Mutating a minibinder against an autotransporter barrel protein

The target was the autotransporter outer membrane beta-barrel domain-containing protein from Pseudomonas marianensis.

Target sequence: MDRGYRNAGDIVRSSGETDVTIIGSKLRFDWLNALTLGSTAFTPYTSVSHVEAKFDGYTETGGGFPVRWNDRTERTTTGRVGTDAVHTLSPTVSLLARLEGVHRFDDKSDGARGELLGLSTFELPGQAYRQNWVRSAVGVEAALGGGVGSVMLNGTSEGGDADYWLALNYKWLL

Starting minibinder, our first reference: MIETSFTFVIPSEDDLEDAADELADDLISRYDPDGTGERLPLLIYTYDSADGILRVRVQFIDSNGKLRSGRVSIEVIIQ

This is the structural model for those sequences.
């Protein structure tokens, strides 16, 4: 993706040398197996989360115009409505799916502040956030050895264009 | 407390929240294997890029009907 939108993962990757601390809290309510059609069970859910990401300030080195960036904190509050679906293929293998709509209550990021060393201070305005998007996932969960493993293909439209990634997970039951 | 470590790619802050949910469910499944308990709605997580550790706290009612507060941590590597 070649757009410059911001999120915690992108910010951490793109800033490499800047520390970030994230704290999140979430309230989630599930209606477990509210609908079962044959071997497929659906669990609708809703949640609200609030996340604060603090980025440490830093001073660039070298060049003709070094810049000192202040600390900043980005805050987001999001609501989600979606459903999980589990399709049982066998006693040990299930197909998984998720579809979820997301609403971010915040319309723009906090601005950035700093100093052009030896010249002046500055303040940049925040960037607009996408406020509505969809996430989806499909995958497989299977009993493997003494635990459970899964592979999930995830998709999001948060950045405007579709974006995808794979998640692998394995958990021991003991 | 139980700690579990693994590595994955996180393209957004939503993925940290999803990872925190999965860790919470993993922790709960060890104390409520029969599924007769209940996960309470509140999930709290923190991530610090200095050590790359996601820390998760969750409350639940275990299979014996007792309220538990669990903590779990995982190393996260962001690419």
């Amino acid at each position: 993706m070649d757009r410059g939108y911001r999120n915690a993962g992108d910010i951490v990757r793109s800033s490499g040398e800047t520390d970030v601390t994230i704290i999140g809290s979430k309230l989630r309510f599930d209606w477990l197996n509210a609908l079962t059609l044959g071997s497929t069970a659906f669990t609708p859910y809703t949640s609200v989360s609030h996340v604060e990401a603090k980025f440490d300030g830093y001073t660039e080195t070298g060049g003709g115009f070094p810049v000192r960036w202040n600390d900043r904190t980005e805050r987001t509050t999001t609501g989600r409505v979606g459903t999980d679906a589990v399709h049982t293929l066998s006693p040990t293998v299930s197909l998984l799916a998720r579809l979820e709509g997301v609403h971010r209550f915040d319309d723009k990021s906090d601005g950035a502040r700093g100093e052009l060393l030896g010249l002046s201070t500055f303040e940049l305005p925040g960037q607009a956030y996408r406020q509505n998007w969809v996430r989806s996932a499909v995958g497989v969960e299977a009993a493997l050895g003494g635990g459970v493993g899964s592979v999930m293909l995830n998709g999001t439209s948060e950045g405007g264009d579709a974006d995808y990634w794979l998640a692998l997970n394995y958990k021991w039951l003991l | 407390m139980i700690e579990t470590s693994f590595t994955f790619v996180i393209p957004s802050e939503d993925d940290l929240e999803d990872a925190a949910d999965e860790l919470a469910d993993d922790l709960i499944s060890r104390y409520d294997p029969d599924g007769t308990g209940e996960r309470l709605p509140l999930l709290i997580y923190t991530y610090d890029s200095a050590d790359g550790i996601l820390r998760v706290r969750v409350q639940f009612i275990d299979s014996n009907g007792k309220l538990r507060s669990g903590r779990v941590s995982i190393e996260v590597i962001i690419q």

All the structures here came from a model, and every effect on binding was predicted from them, not measured.

Round 1. Computed against the reference, E17H, I44S and Y45S were strongly negative for binding. The binder's helix residue E17 had formed a salt bridge with target K26, while on its second strand Y45 had paired backbones with target G24 and I44 had grazed the surface. The variant could not be placed reliably. Losing the acid and putting serines in place of good strand formers may both have hurt.

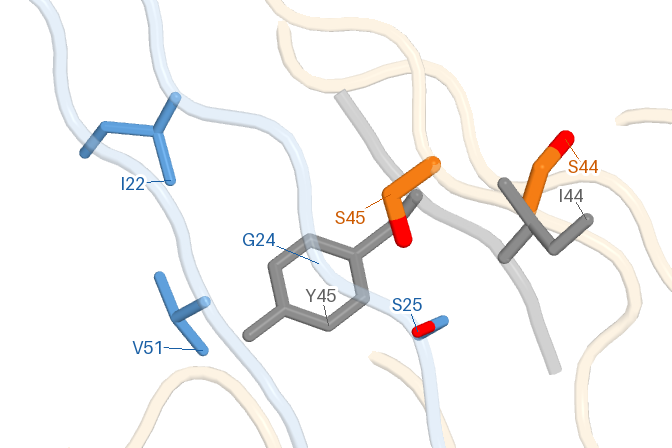
Y45S and I44S laid onto the earlier pose, with old side chains gray, new ones orange, and target I22, G24, S25 and V51 blue. Here and below, any dashes link polar atoms that lie close in one sampled model; a bond that most other predictions lack is treated as absent in the text.

Round 2. L42W with Y45N yielded a binder predicted to grip the target far less firmly than the reference. Both mutations fell in the second strand, where L42 had rested against target L27 and Y45 had covered target G24. No dependable pose emerged. An aromatic ring can fill the space above a glycine in a sheet, which asparagine would probably do poorly, though the bulky tryptophan could also have been responsible.

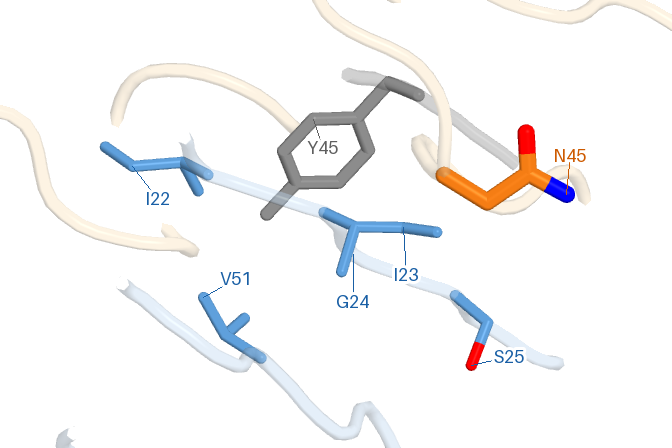
Y45N laid onto the earlier pose, near target I22, G24 and V51.

Round 3. The predicted outcome of P11L and D26M for engagement of the target was a large loss. In the binder, loop residue P11 had leaned on target W165, and helix residue D26 had only brushed target K171. The model found no convincing placement for the variant, and those modest contacts did not explain so large a drop.

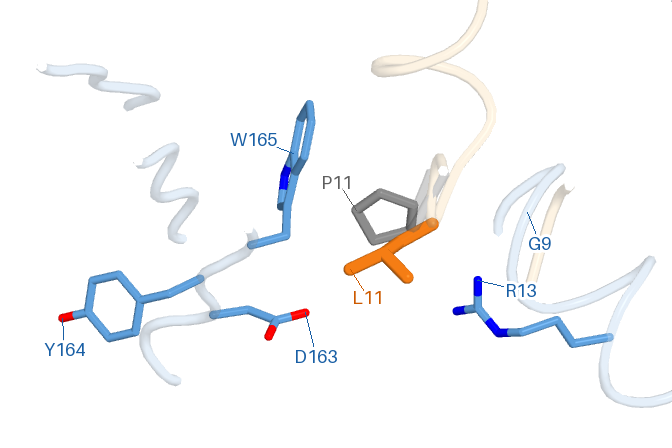
P11L laid onto the earlier pose, near target D163, Y164 and W165.

Round 4. L16Q and L42Q, computed against the reference, came out heavily negative for binding. L16 on the binder's helix had skimmed target I22, and L42 had met target L27. With no trustworthy new pose, we could only infer that polar glutamines suited these greasy neighbors badly or weakened the binder's own fold.

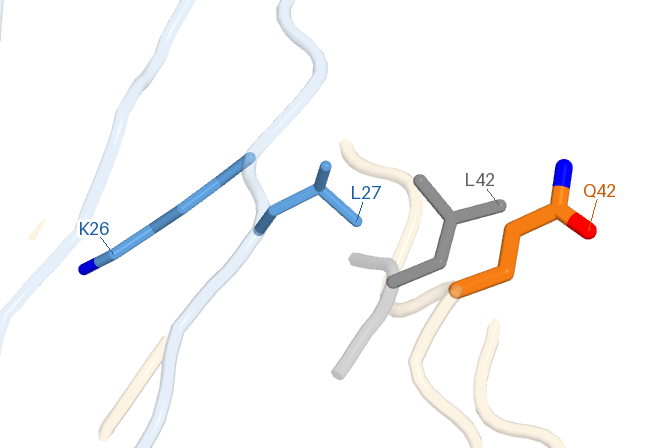
L42Q laid onto the earlier pose, beside target K26 and L27.

Round 5. E13W and E17D gave a binder expected to hold on about as firmly as the reference. On the helix, E13 had touched target A8, and the tryptophan also reached target G9, V12, V20 and I22. The shorter D17 kept the salt bridge to target K26 but lost the hydrogen bond to target S49. The pose shifted, and binder D14 lost its bridges to target R80 and R135, perhaps cancelling the added burial. Neither mutation was kept.

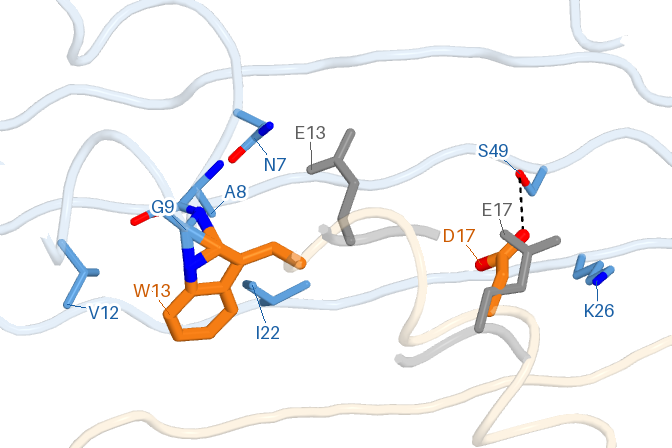
E13W and E17D with target A8, V12, I22, K26 and S49.

Round 6. For modelled engagement, the outcome of E17I, D26T and Y47F was a loss. Binder I17 still lay against target K26, but could neither pair with its charge nor hydrogen-bond to target S49. Binder T26 remained marginal, and F47, on the second strand, preserved the tyrosine's contacts with target I22. The missing acid at position 17 was therefore the likeliest cause, although it was not tested alone.

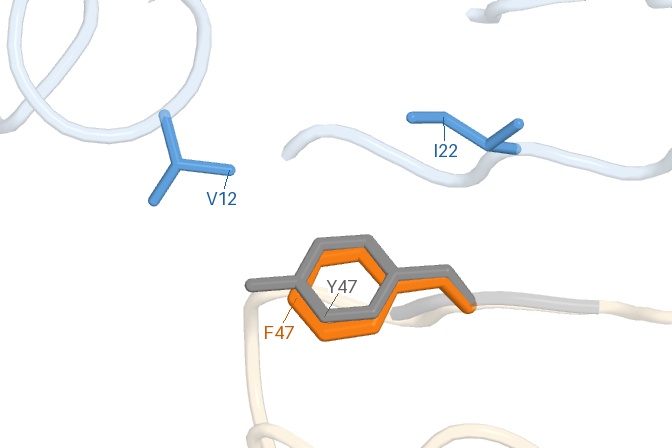
Y47F beside target V12 and I22.

Round 7. Against the reference, P11E and L43Q were computed to be sharply negative for binding. Binder P11 had sat against target W165, and L43 had joined backbones with target K26 while lying along that residue. The variant had no reliable pose. Both mutations made nonpolar side chains polar, plausibly a poor match for a tryptophan ring and a lysine's hydrocarbon stem.

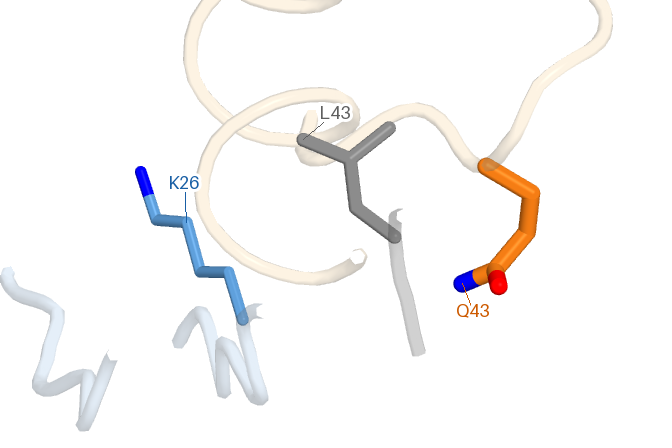
L43Q laid onto the earlier pose, next to target K26.

Round 8. D21N, R30K and Y45E produced a binder with a much weaker predicted grip than the reference. On the helix, D21 had bridged to target K26 and R28, whereas R30 had scarcely reached target L173. No placement was convincing. Neutralizing binder D21 was one suspect, and removing the Y45 ring was another, since the serine and asparagine variants there had fared similarly.

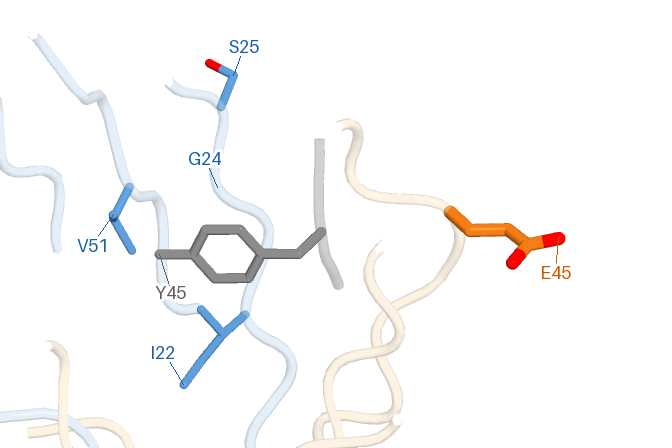
Y45E laid onto the earlier pose, near target I22, G24 and V51.

Round 9. The outcome of E17Q and D48A for predicted engagement was a large loss. Binder D48, on the second strand, had made only glancing contact with target V20 and T21. Glutamine preserved the size of binder E17 but not its charge. The pose was unresolved, yet alongside the histidine, isoleucine and aspartate variants, this suggested that target K26 needed an acidic partner here.

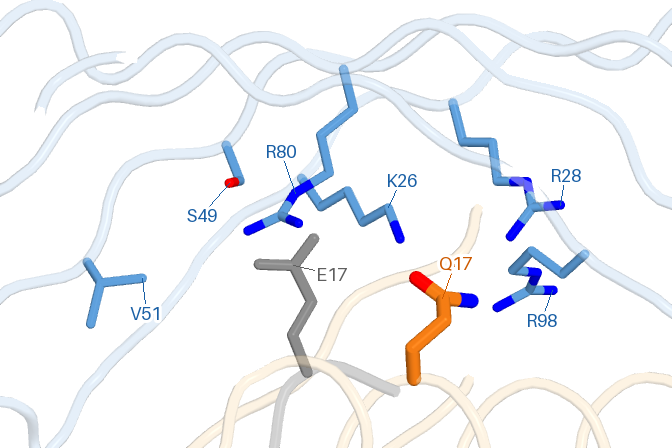
E17Q laid onto the earlier pose, among target K26, R28, S49 and R80.

Round 10. Computed against the reference, P11L and L43I were strongly positive for binding, and this design became the new reference. Local contacts did not explain it: binder L11 only grazed target R13 and W165, and I43 kept just the backbone bond to target K26. However, the pose shifted, and binder R39 gained a backbone hydrogen bond and a salt bridge with target D30, while some contacts, including binder D15's bridge to target R135, disappeared. Isoleucine favors strands and may have encouraged the longer pairing. P11L had also appeared in round 3, so its company evidently mattered.

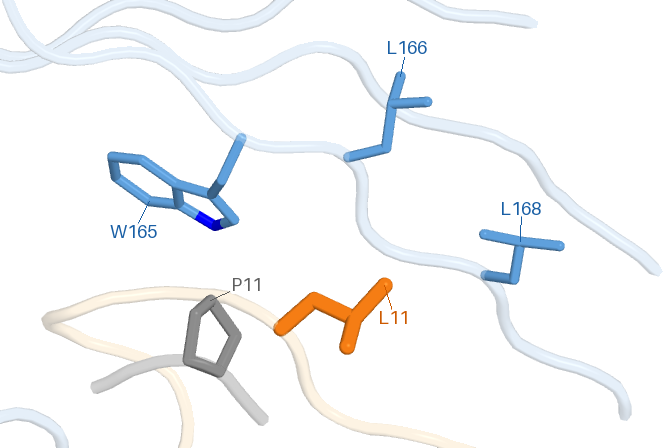
P11L with the old binder laid onto the new pose, near target W165, L166 and L168.

Round 11. D32S, E38L and I43M yielded a binder modelled to grip less firmly than the new reference. Binder loop position 32 had no lasting target contact either way, and L38 met target F29 and W31 as the glutamate had. In a shifted pose, M43 added contact with target K26 and R28. The contacts thus offered no clear explanation, though methionine may have supported the strand less well than isoleucine.

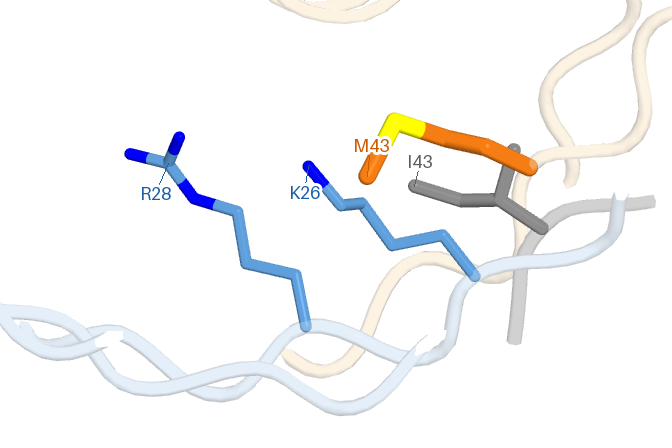
I43M beside target K26 and R28.

Round 12. The predicted outcome of I10H, D18P and P41V for engagement was an improvement, and all were carried into the reference. In the binder's loop, H10 hydrogen-bonded to the backbone of target Y164, where isoleucine had made no stable contact. On the helix, P18 exchanged salt bridges with target R98 and R135 for close contact with R135 and W165. V41 retained the backbone bond to target R28. As the pose moved, M1 and E3 of the binder's first strand paired with target L174 and W172. That pairing may have outweighed the lost bridges, but no single mutation could take the credit.

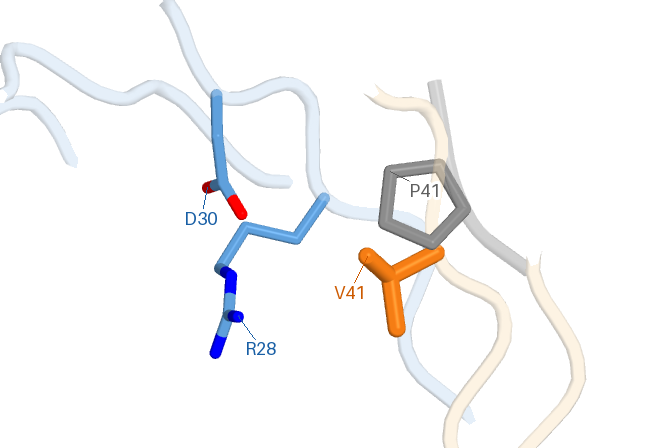
P41V beside target R28 and D30.

Round 13. D15W, P18E and S49H were computed as negative for binding relative to that reference. Binder W15 lost the aspartate's hydrogen bond to target W165, and loop residue H49 lost the serine's side-chain bond to the backbone of target V20. E18 restored salt bridges to target R98 and R135, but binder M1 and E3 came unpaired. Additional charge pairs apparently could not compensate.

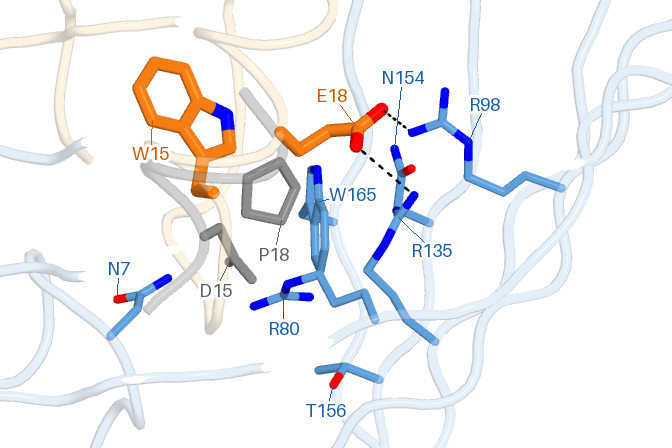
P18E and D15W with target R80, R98, R135 and W165.

Round 14. E3Y and T4I made a binder predicted to hold the target less firmly than the reference. On the first strand, E3 had paired with target W172 and lain against L174, whereas Y3 contacted target K171 instead. I4 made only light contact where threonine had sat against that lysine. Binder M1 and S5 also lost their backbone bonds, suggesting that the strand had slipped even though both new residues ordinarily suit sheets.

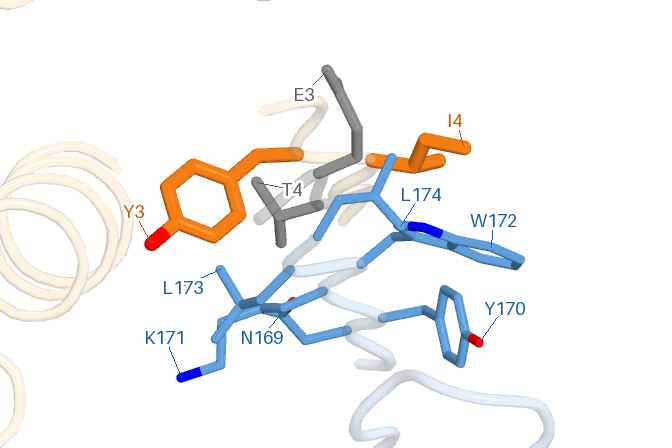
E3Y and T4I along target N169 through L174.

Round 15. For computed engagement, F8E, E38F and I43M amounted to a loss. Binder F8, on the first strand, had nestled against target W165 and A167, while glutamate merely brushed L166. F38 and M43 kept their predecessors' contacts, but the binder's N-terminal pairing was lost. Putting a charge on a nonpolar patch seemed the clearest liability, although I43M had also accompanied the decline in round 11.

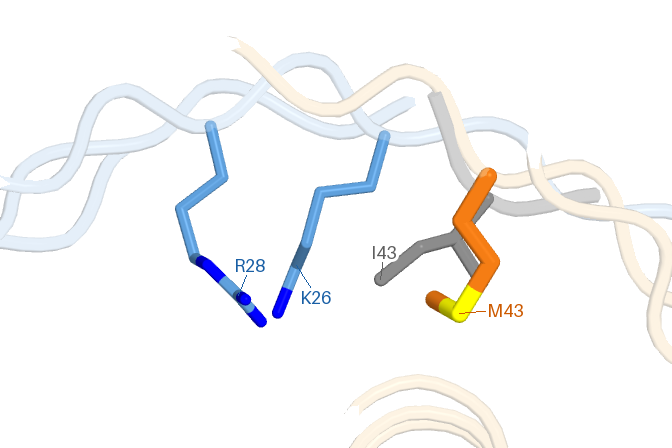
I43M with target K26 and R28.

Round 16. Computed against the reference, T7F and S49L were essentially flat for binding, and were not retained. Binder F7 preserved the backbone bond to target L168 and added side-chain contact there. L49 stayed paired with target V20 but lacked the serine's extra hydrogen bond. Elsewhere, binder D48 gained a bond to target T21, while Y47 lost its packing against target I22. Small gains and losses seemed to balance.

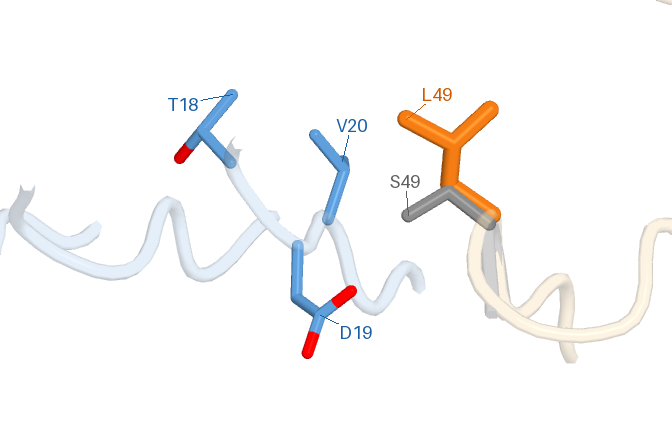
S49L near target T18, D19 and V20.

Round 17. T4L and I43E yielded a binder expected to grip far less firmly than the reference. Binder L4 only skimmed target K171 and W172. E43 kept its backbone bond to target K26 but lost the side-chain packing, and formed no salt bridge despite the nearby positive charges. The pose shifted and the N-terminal pairing broke. Like round 7, this suggested that binder position 43 needed a hydrophobic residue.

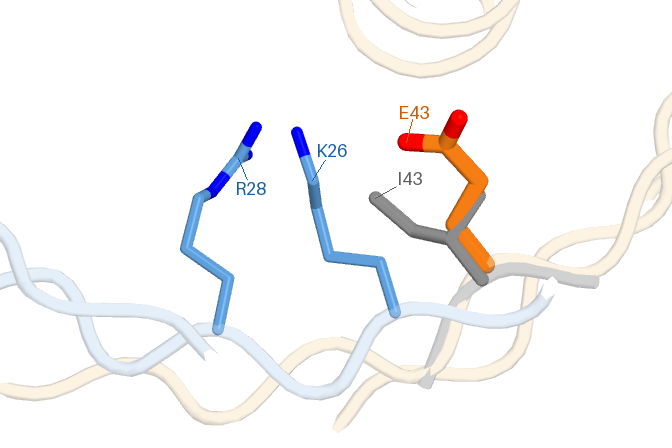
I43E beside target K26 and R28.

Round 18. The modelled outcome of S5F, F8L and S49L for engagement was a loss. Binder S5 had paired with target Y170 and touched W172, whereas F5 gave up both and lay against K171. The smaller L8 no longer reached target W165, and binder M1 and E3 came unpaired as the pose moved. L49 stayed paired with target V20 and had been tolerated in round 16, so the first-strand mutations were the likelier causes.

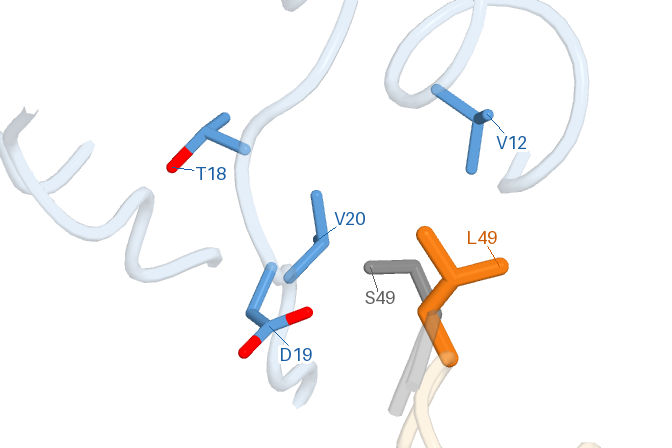
S49L with target V12, T18, D19 and V20.

The best design overall came from round 12. It carried I10H, P11L, D18P, P41V and L43I, and was predicted to bind far better than the start, with a confidently modelled interface.

Final sequence: MIETSFTFVHLSEDDLEPAADELADDLISRYDPDGTGERLVLIIYTYDSADGILRVRVQFIDSNGKLRSGRVSIEVIIQ

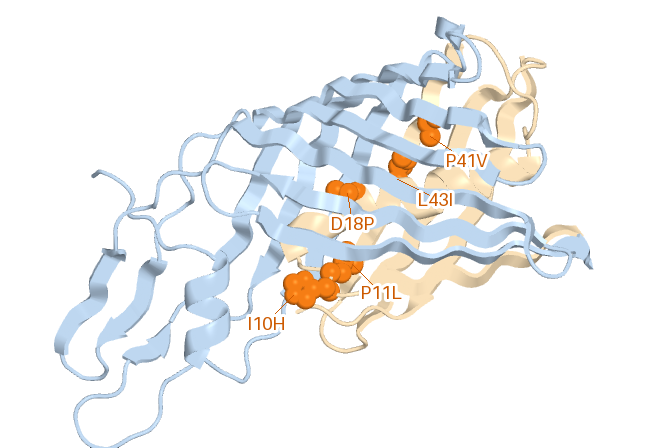
The final complex, with the target pale blue, the binder pale orange and side chains that differ from the start as orange spheres.

So what did this target want? The predictions favored a binder that paired backbones with two of its strands. Binder positions 1, 3, 5, 7 and 9 ran along target L174 to L166, and the odd positions from 39 to 49 ran along target D30 to V20. Between these, the binder's helix offered acids to a basic surface: E17, D21, E22 and D25 engaged target K26, R28, R80 and R98, and D26 met target K171.

Because mutations always came in groups, the side-chain preferences remained inferences. On the binder, the predictions favored an acid at 17, aromatic rings at 8 and 45, and a branched hydrophobic residue at 43, with isoleucine in the best design. They also favored H10, P18 and V41 as a set, and keeping the polar E3, T4 and S5, while positions 7 and 49 tolerated larger nonpolar residues. They disfavored polar replacements at 8, 42, 43 and 45, and extra bulk or salt bridges gained at the expense of strand pairing: every variant that fell behind the final design had lost its N-terminal backbone bonds to target W172 and L174.